Side-chain replacements in an antibody Fv against a protein tyrosine phosphatase

The starting design is an antibody Fv modelled against a protein tyrosine phosphatase, where it lies across a helix, a neighbouring strand and the C-terminal tail. All structures and effects on binding described here are computed predictions, not measurements.

Target sequence: MKKILVLCTGNSCRSQMAEGYLKHFAGNKAEVFSAGVERHGVNPKAVEVMKEDGIDISHNTSKNVSRFHNISFDYVITVCDNAKERCPVFPSTAKRFHHNFPDPAKAMGTKDEIMQQFRTVRDLIKQYCAAFIALNISPGNETL

Starting design: VH: EVTLKESGPALVKPTQTLTLTCTFSGFSLNTPVLGVGWIRQPPGKALEWLANINGKDKKHYNPSLKNRLTISKDTSKNQVVLTMTNMDPVDTATYYCARTVVFVLDVWGQGTMVTVSS VL: DIQMTQSPSSLSASVGDRVTITCLASEDIYLLLAWYQQKPGKAPKLLIYAASDLHSGVPSRFSGSGSGTDYTLTISSLQPEDFATYYCQQYSNGRFTFGGGTKVEIK

A model of the two together, with the target as the first chain:
Amino acid sequence: MKKILVLCTGNSCRSQMAEGYLKHFAGNKAEVFSAGVERHGVNPKAVEVMKEDGIDISHNTSKNVSRFHNISFDYVITVCDNAKERCPVFPSTAKRFHHNFPDPAKAMGTKDEIMQQFRTVRDLIKQYCAAFIALNISPGNETL
Amino acid sequence: EVTLKESGPALVKPTQTLTLTCTFSGFSLNTPVLGVGWIRQPPGKALEWLANINGKDKKHYNPSLKNRLTISKDTSKNQVVLTMTNMDPVDTATYYCARTVVFVLDVWGQGTMVTVSS
Amino acid sequence: DIQMTQSPSSLSASVGDRVTITCLASEDIYLLLAWYQQKPGKAPKLLIYAASDLHSGVPSRFSGSGSGTDYTLTISSLQPEDFATYYCQQYSNGRFTFGGGTKVEIK
Repeated sequence: MKKILVLCTGNSCRSQMAEGYLKHFAGNKAEVFSAGVERHGVNPKAVEVMKEDGIDISHNTSKNVSRFHNISFDYVITVCDNAKERCPVFPSTAKRFHHNFPDPAKAMGTKDEIMQQFRTVRDLIKQYCAAFIALNISPGNETL
Repeated sequence: EVTLKESGPALVKPTQTLTLTCTFSGFSLNTPVLGVGWIRQPPGKALEWLANINGKDKKHYNPSLKNRLTISKDTSKNQVVLTMTNMDPVDTATYYCARTVVFVLDVWGQGTMVTVSS
Repeated sequence: DIQMTQSPSSLSASVGDRVTITCLASEDIYLLLAWYQQKPGKAPKLLIYAASDLHSGVPSRFSGSGSGTDYTLTISSLQPEDFATYYCQQYSNGRFTFGGGTKVEIK
């Protein structure tokens, strides 16, 4: 069974949404974990926009990457924006992927504008995760 | 192993309708993530996307050709069919079908050359 | 419609050269860009998806980069088997828009 680690800075929004979608698309073909170098707690707006798309992440936890030193991962995906933050580095023999996503927790504006930013980033993450699983985990794609 | 193969006529007269069939194996066309797309390439020219259909029957067409194209699938036969009406000599090209993964074309057929000539 | 402008249309380079091919989108495509290699008489092959992710089996000398509207394919040390035409393709809007292609010729 393949093991996937998703990293961002705080493990509160982007990596939590990615964990949710990767688990959804992978089914029983992969184990999916997420972590950060800081623990910011799971953002309630991330929980809300994921629920709007039928994915329940309300029981997820925000975790420090140090928890996973003893796990051998097949894939490590960093989802933070290198241009605007320091993305975590995880020493590993895993195949590495990186895809910059804006941090929706930094969004400014009205409540509706902020929620729309969360939906925009959610949709970008969904599309990335669907392609990742189909191309790397389920090449026959029977479970998608 | 995922494979796709195009079949159809090698020669079509102007004004006729072209029908191409893509027969695939190694995957099922039953989810929104997977699809089959059609792409053509005139001799010595660039790739041009024509149409796509996913496993939930969502269809997309190149807007410049939308009135001439129809795409459909028969999942029991593992086939996707493209029709293109009112063929013209400028439509002479190699026609490819390819599997799409969220619009990324990860496996391509060999292509079939279609010549449109009197 | 999103238009993709690919440059150069052709180039000649020696084995070992670093080669750079650029794609410009008419609007932001949010890293939803793929690169394909096509050898003469063959169907295209996927090289890179999501702007920078290498497809399985693609040599590490190929890399993709970019953001917003500007994207680049780089071959760090050109090999004889890299003689081919390269295409970018955006997929941000549920449509498949290809660039015009770049023919790479080995001197």

Numbering runs sequentially along each chain rather than following an antibody scheme. The heavy chain's CDR-H3 rests on the target helix from Gln127 to Leu135, while CDR-H1 meets the tail at Asn141 and Leu144. The light chain's CDR-L1 and CDR-L2 span the same helix and the target's Phe97 to Asn100 stretch. Each round is compared with the reference, the best design so far.

Round 1 changes heavy leucine 34 to threonine, and the variant ranks far lower. The leucine lies against target Asn141, whereas with threonine the complex cannot be placed reliably. A shorter, more polar side chain may support this part of CDR-H1 less well. The starting design remains the reference.

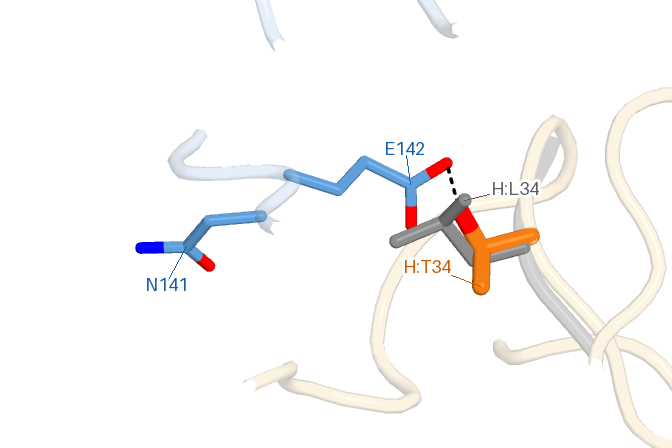
Heavy leucine 34 to threonine, with the old side chain gray, the new one orange, and target Asn141 and Glu142 blue. Each close-up shows one of several predicted models, with close polar atoms joined by dashes; only those that persist from model to model count as bonds in the text.

In round 2, light alanine 50 to tyrosine sends computed binding sharply down. The alanine's methyl group sits against target Tyr128, and the variant has no dependable binding geometry. There is probably too little room for a ring so close to the helix, and the alanine stays.

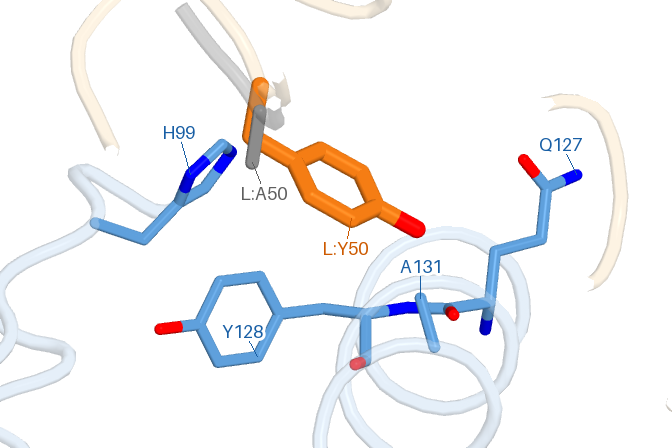
Light alanine 50 to tyrosine, with target His99, Gln127, Tyr128 and Ala131.

Round 3 tries heavy valine 102 to tyrosine, which is predicted to bind much more weakly. Valine nestles against target Gln127, Ala130 and Ala131, while the tyrosine's position is uncertain. This patch of helix seems to suit a compact hydrophobic group, and valine is retained.

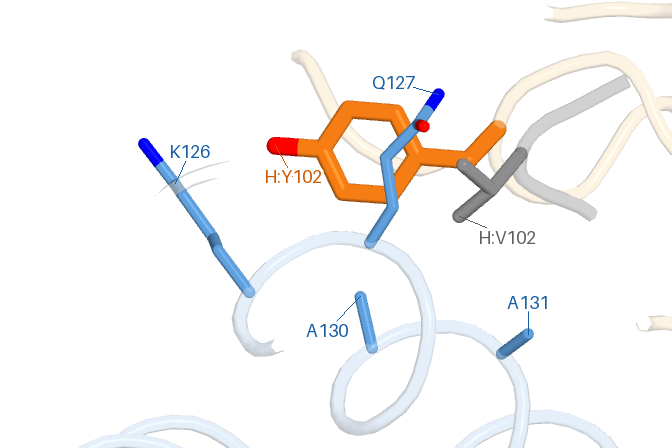
Heavy valine 102 to tyrosine, beside target Lys126, Gln127, Ala130 and Ala131.

Light histidine 55 to phenylalanine, in round 4, leaves the ranking about level. Either ring only grazes target Leu135, so the extra hydrophobicity presumably has little to act on. Heavy Val33 picks up a contact with target Ala130, but the reference is unchanged.

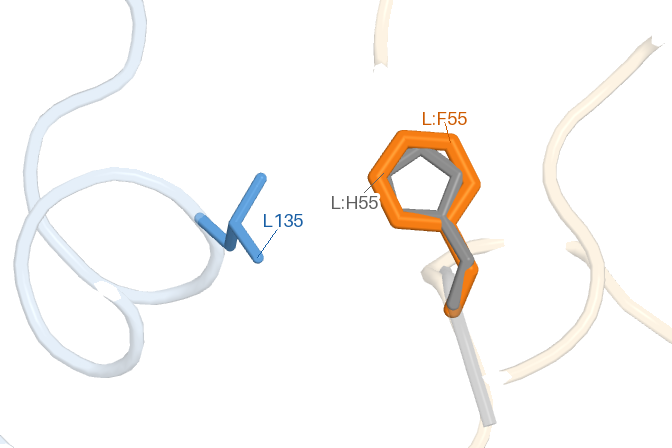
Light histidine 55 to phenylalanine, near target Leu135.

Round 5 takes heavy threonine 31 to leucine, and computed binding drops steeply. Threonine touches target Leu144, which might seem a natural partner for another leucine, yet the variant settles into no clear arrangement. The threonine's small size or its hydroxyl may matter to the loop, and it is kept.

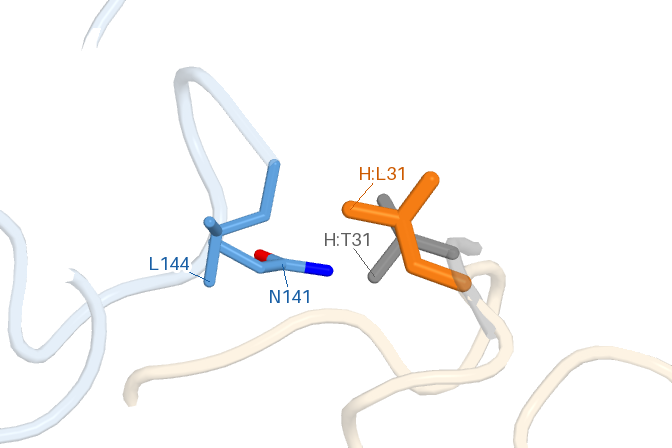
Heavy threonine 31 to leucine, with target Asn141 and Leu144.

With light serine 52 to aspartate in round 6, the design ranks far lower. Serine forms a hydrogen bond to the backbone of target His98. The variant's contacts are too uncertain to read, but aspartate normally cannot donate a hydrogen bond as a hydroxyl can, and its charge may be costly beside light Asp53. Serine stays.

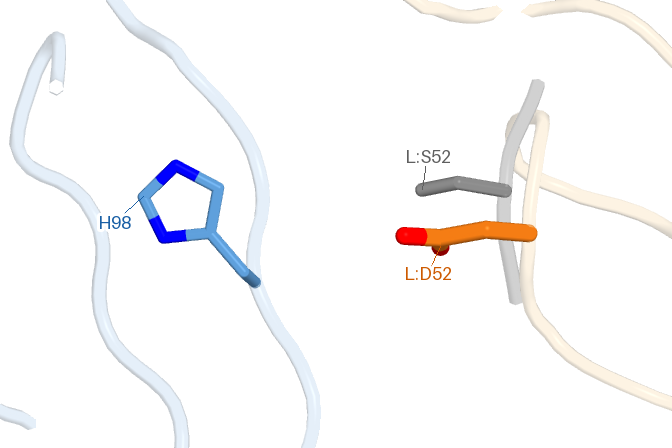
Light serine 52 to aspartate, next to target His98.

Round 7 changes heavy threonine 31 to arginine, and predicted binding is far weaker. The threonine's contact with target Leu144 gives way to a poorly defined complex, and the replacement is dropped. Since both a hydrophobic and a charged residue fare badly here, added bulk or the loss of threonine's own shape and hydroxyl is a plausible common cause.

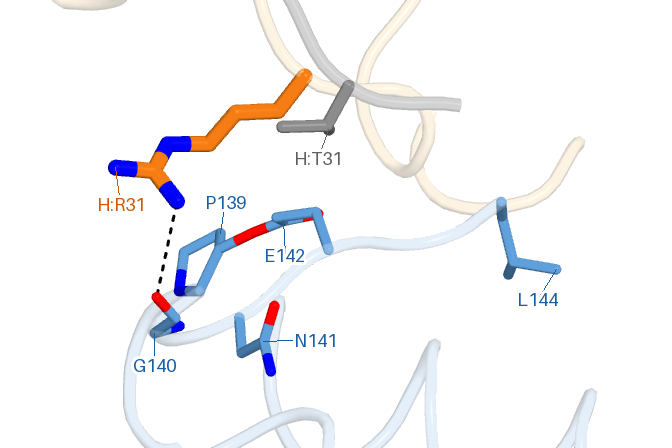
Heavy threonine 31 to arginine, with target Pro139, Gly140, Asn141, Glu142 and Leu144.

In round 8, light leucine 31 to isoleucine ranks lower. Leucine leans on target His99 and Asn100, while its isomer yields no trustworthy placement. Isoleucine branches right next to the backbone, which may crowd this spot or strain the loop. The starting design is still the reference.

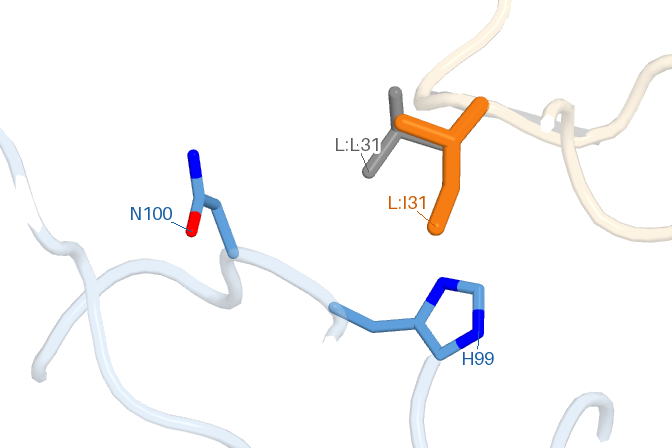
Light leucine 31 to isoleucine, beside target His99 and Asn100.

Round 9 changes light leucine 32 to phenylalanine, and computed binding goes up. Leucine meets only target Gln127, whereas the ring also reaches target His99, Leu124 and Tyr128. A broad, flat side chain appears to fill the space between strand and helix, where it finds aromatic and aliphatic neighbours. This variant becomes the reference.

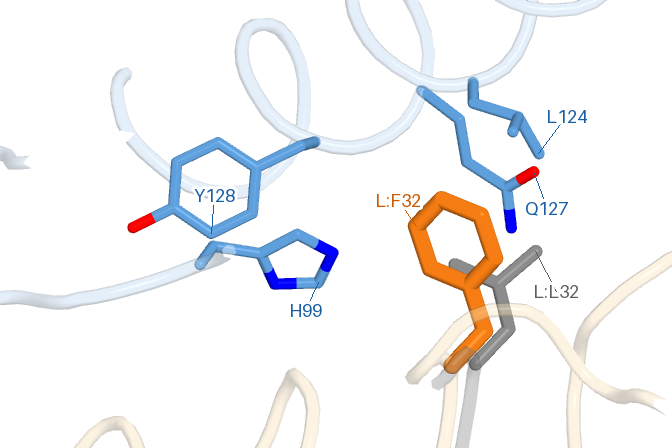
Light leucine 32 to phenylalanine, with target His99, Leu124, Gln127 and Tyr128.

Light tyrosine 91 to glutamate, in round 10, is predicted to bind much more tightly. The tyrosine, in CDR-L3, hydrogen-bonds to target Gln127 through its backbone. Glutamate uses its side chain, and a carboxylate is a good acceptor for a glutamine amide. Meanwhile heavy Phe103 gains a contact with target Ala131, and heavy Val33 trades target Leu144 for Ala130, so closer seating on the helix may contribute. The glutamate is carried forward alongside light Phe32.

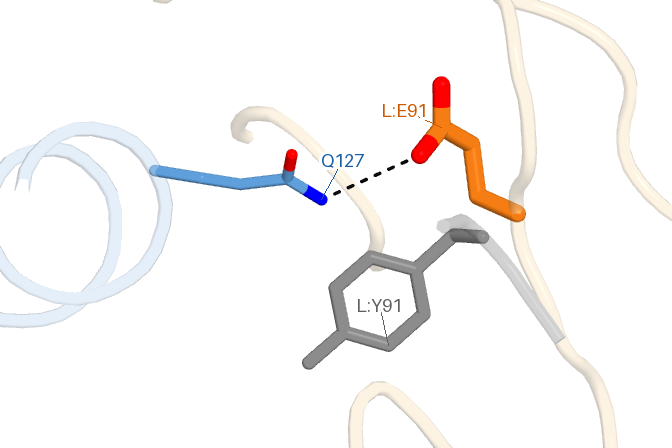
Light tyrosine 91 to glutamate, next to target Gln127.

Round 11 tries heavy histidine 60 to asparagine, and computed binding hardly moves. Neither residue makes a lasting contact with the target from this CDR-H2 position. A hydrogen bond from heavy Arg99 to the backbone of target Pro139, also seen in the starting design, reappears without evident benefit. The reference keeps its histidine.

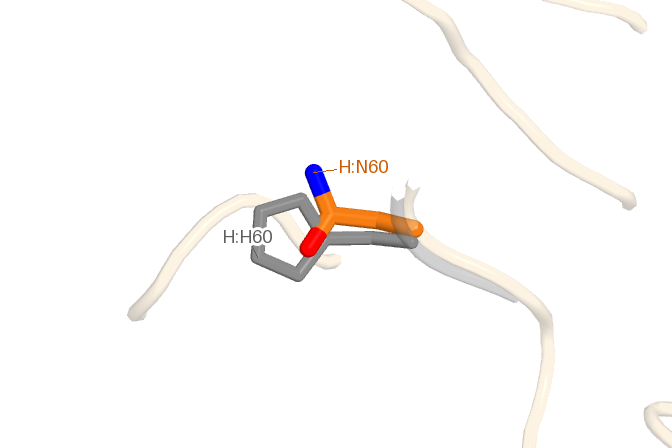
Heavy histidine 60 to asparagine, with no target residue close enough to be drawn.

In round 12, light leucine 31 to glycine ranks higher. The leucine's packing against target His99 and Asn100 shrinks to a faint brush with His99. However, the backbone of light Ala50 now hydrogen-bonds to that histidine, heavy Arg99 bonds to the backbone of target Pro139, and heavy Val33 regains target Leu144. Removing the side chain may let the light chain settle closer to the strand, which would also fit the isoleucine result. Glycine joins the reference.

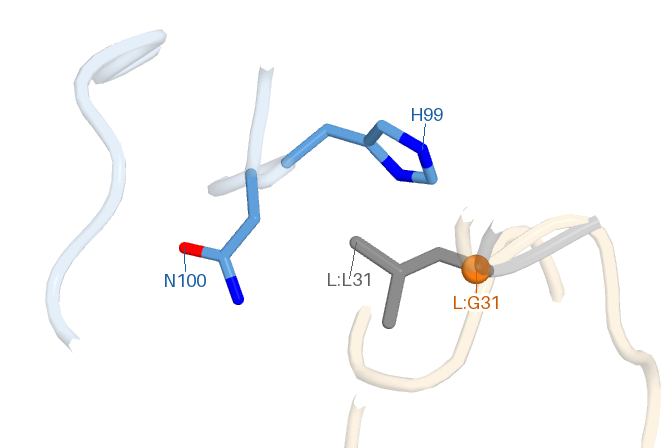
Light leucine 31 to glycine, beside target His99 and Asn100.

Round 13 takes heavy serine 28 to leucine, with essentially no change in predicted binding. Serine has no consistent partner on the target, while leucine reaches target Asn141. A hydrophobic touch on a polar tail residue is probably worth little, and the replacement is not kept.

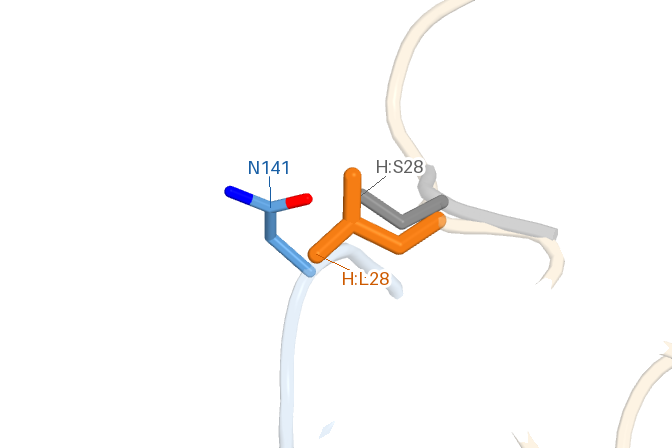
Heavy serine 28 to leucine, near target Asn141.

Heavy serine 28 to alanine, in round 14, ranks about the same as the reference. Where serine makes no steady contact, the alanine's backbone forms a hydrogen bond to target Asn141. With serine, leucine and alanine performing alike, this position seems tolerant. Serine remains.

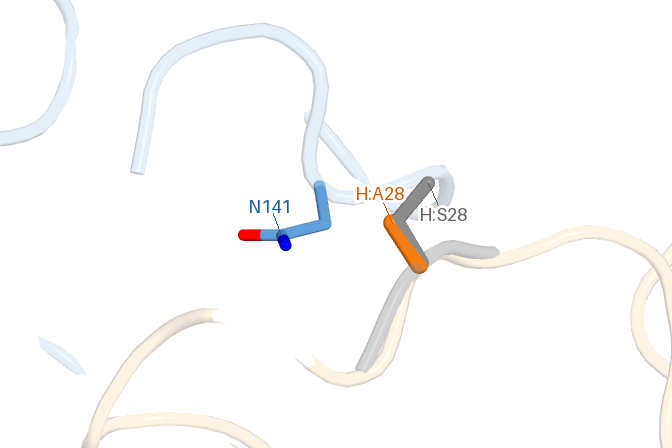
Heavy serine 28 to alanine, near target Asn141.

Round 15 changes light aspartate 53 to isoleucine, and computed binding holds roughly steady. Aspartate rests on target Phe97 and hydrogen-bonds to target Tyr128 and the His98 backbone. Isoleucine gives up those bonds and lies against both aromatic residues. Elsewhere, heavy Arg99, Val101 and Val104 lose their contacts with target Pro139, Ala131 and Leu135, respectively. The new hydrophobic packing may offset these losses, and the reference keeps aspartate.

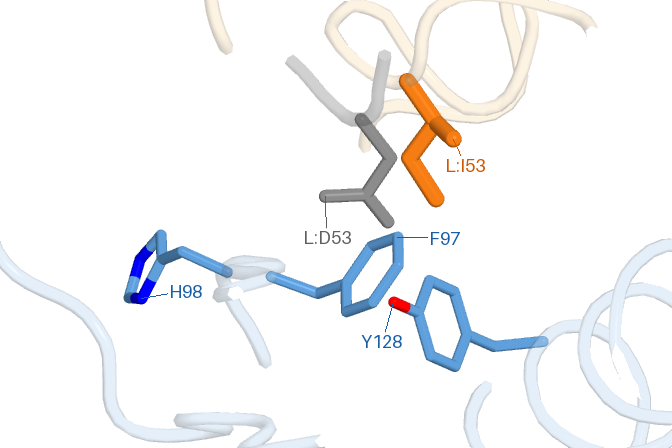
Light aspartate 53 to isoleucine, with target Phe97, His98 and Tyr128.

The best design overall is the reference from round 12, which ranks far higher than the start and has a confidently predicted interface. It carries three light-chain replacements: leucine 31 to glycine, leucine 32 to phenylalanine and tyrosine 91 to glutamate.

Final design: VH: EVTLKESGPALVKPTQTLTLTCTFSGFSLNTPVLGVGWIRQPPGKALEWLANINGKDKKHYNPSLKNRLTISKDTSKNQVVLTMTNMDPVDTATYYCARTVVFVLDVWGQGTMVTVSS VL: DIQMTQSPSSLSASVGDRVTITCLASEDIYGFLAWYQQKPGKAPKLLIYAASDLHSGVPSRFSGSGSGTDYTLTISSLQPEDFATYYCQQESNGRFTFGGGTKVEIK

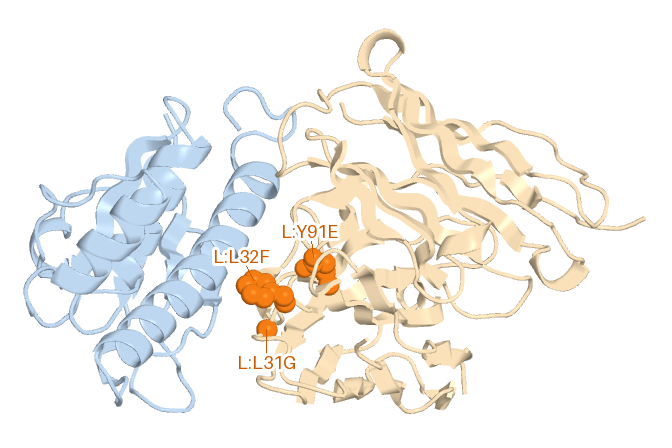
The whole final complex, with the target pale blue, the binder pale orange, and the side chains that differ from the start as orange spheres.

For this target, the predictions favor a binder that covers the helix with hydrophobic side chains and meets the adjacent strand with hydrogen bonds. Heavy Val101, Val102, Phe103 and Val104 cover the target helix from Gln127 to Leu135, and light Tyr49 engages target Leu135 and Asn136. On the light chain, the preferred residues are an aromatic ring at 32 between helix and strand, glutamate at 91 facing target Gln127, glycine at 31, a small side chain at 50, and a hydroxyl at 52 for the backbone of target His98. Light 53 accepts either hydrogen bonding or hydrophobic packing, and the replacements tried at light 55, heavy 28 and heavy 60 make little difference.

The predictions disfavor tyrosine at light 50 or heavy 102, aspartate at light 52 and isoleucine at light 31. Near the target's tail, they favor keeping heavy Thr31 over the larger leucine or arginine, and heavy Leu34 over the smaller, more polar threonine.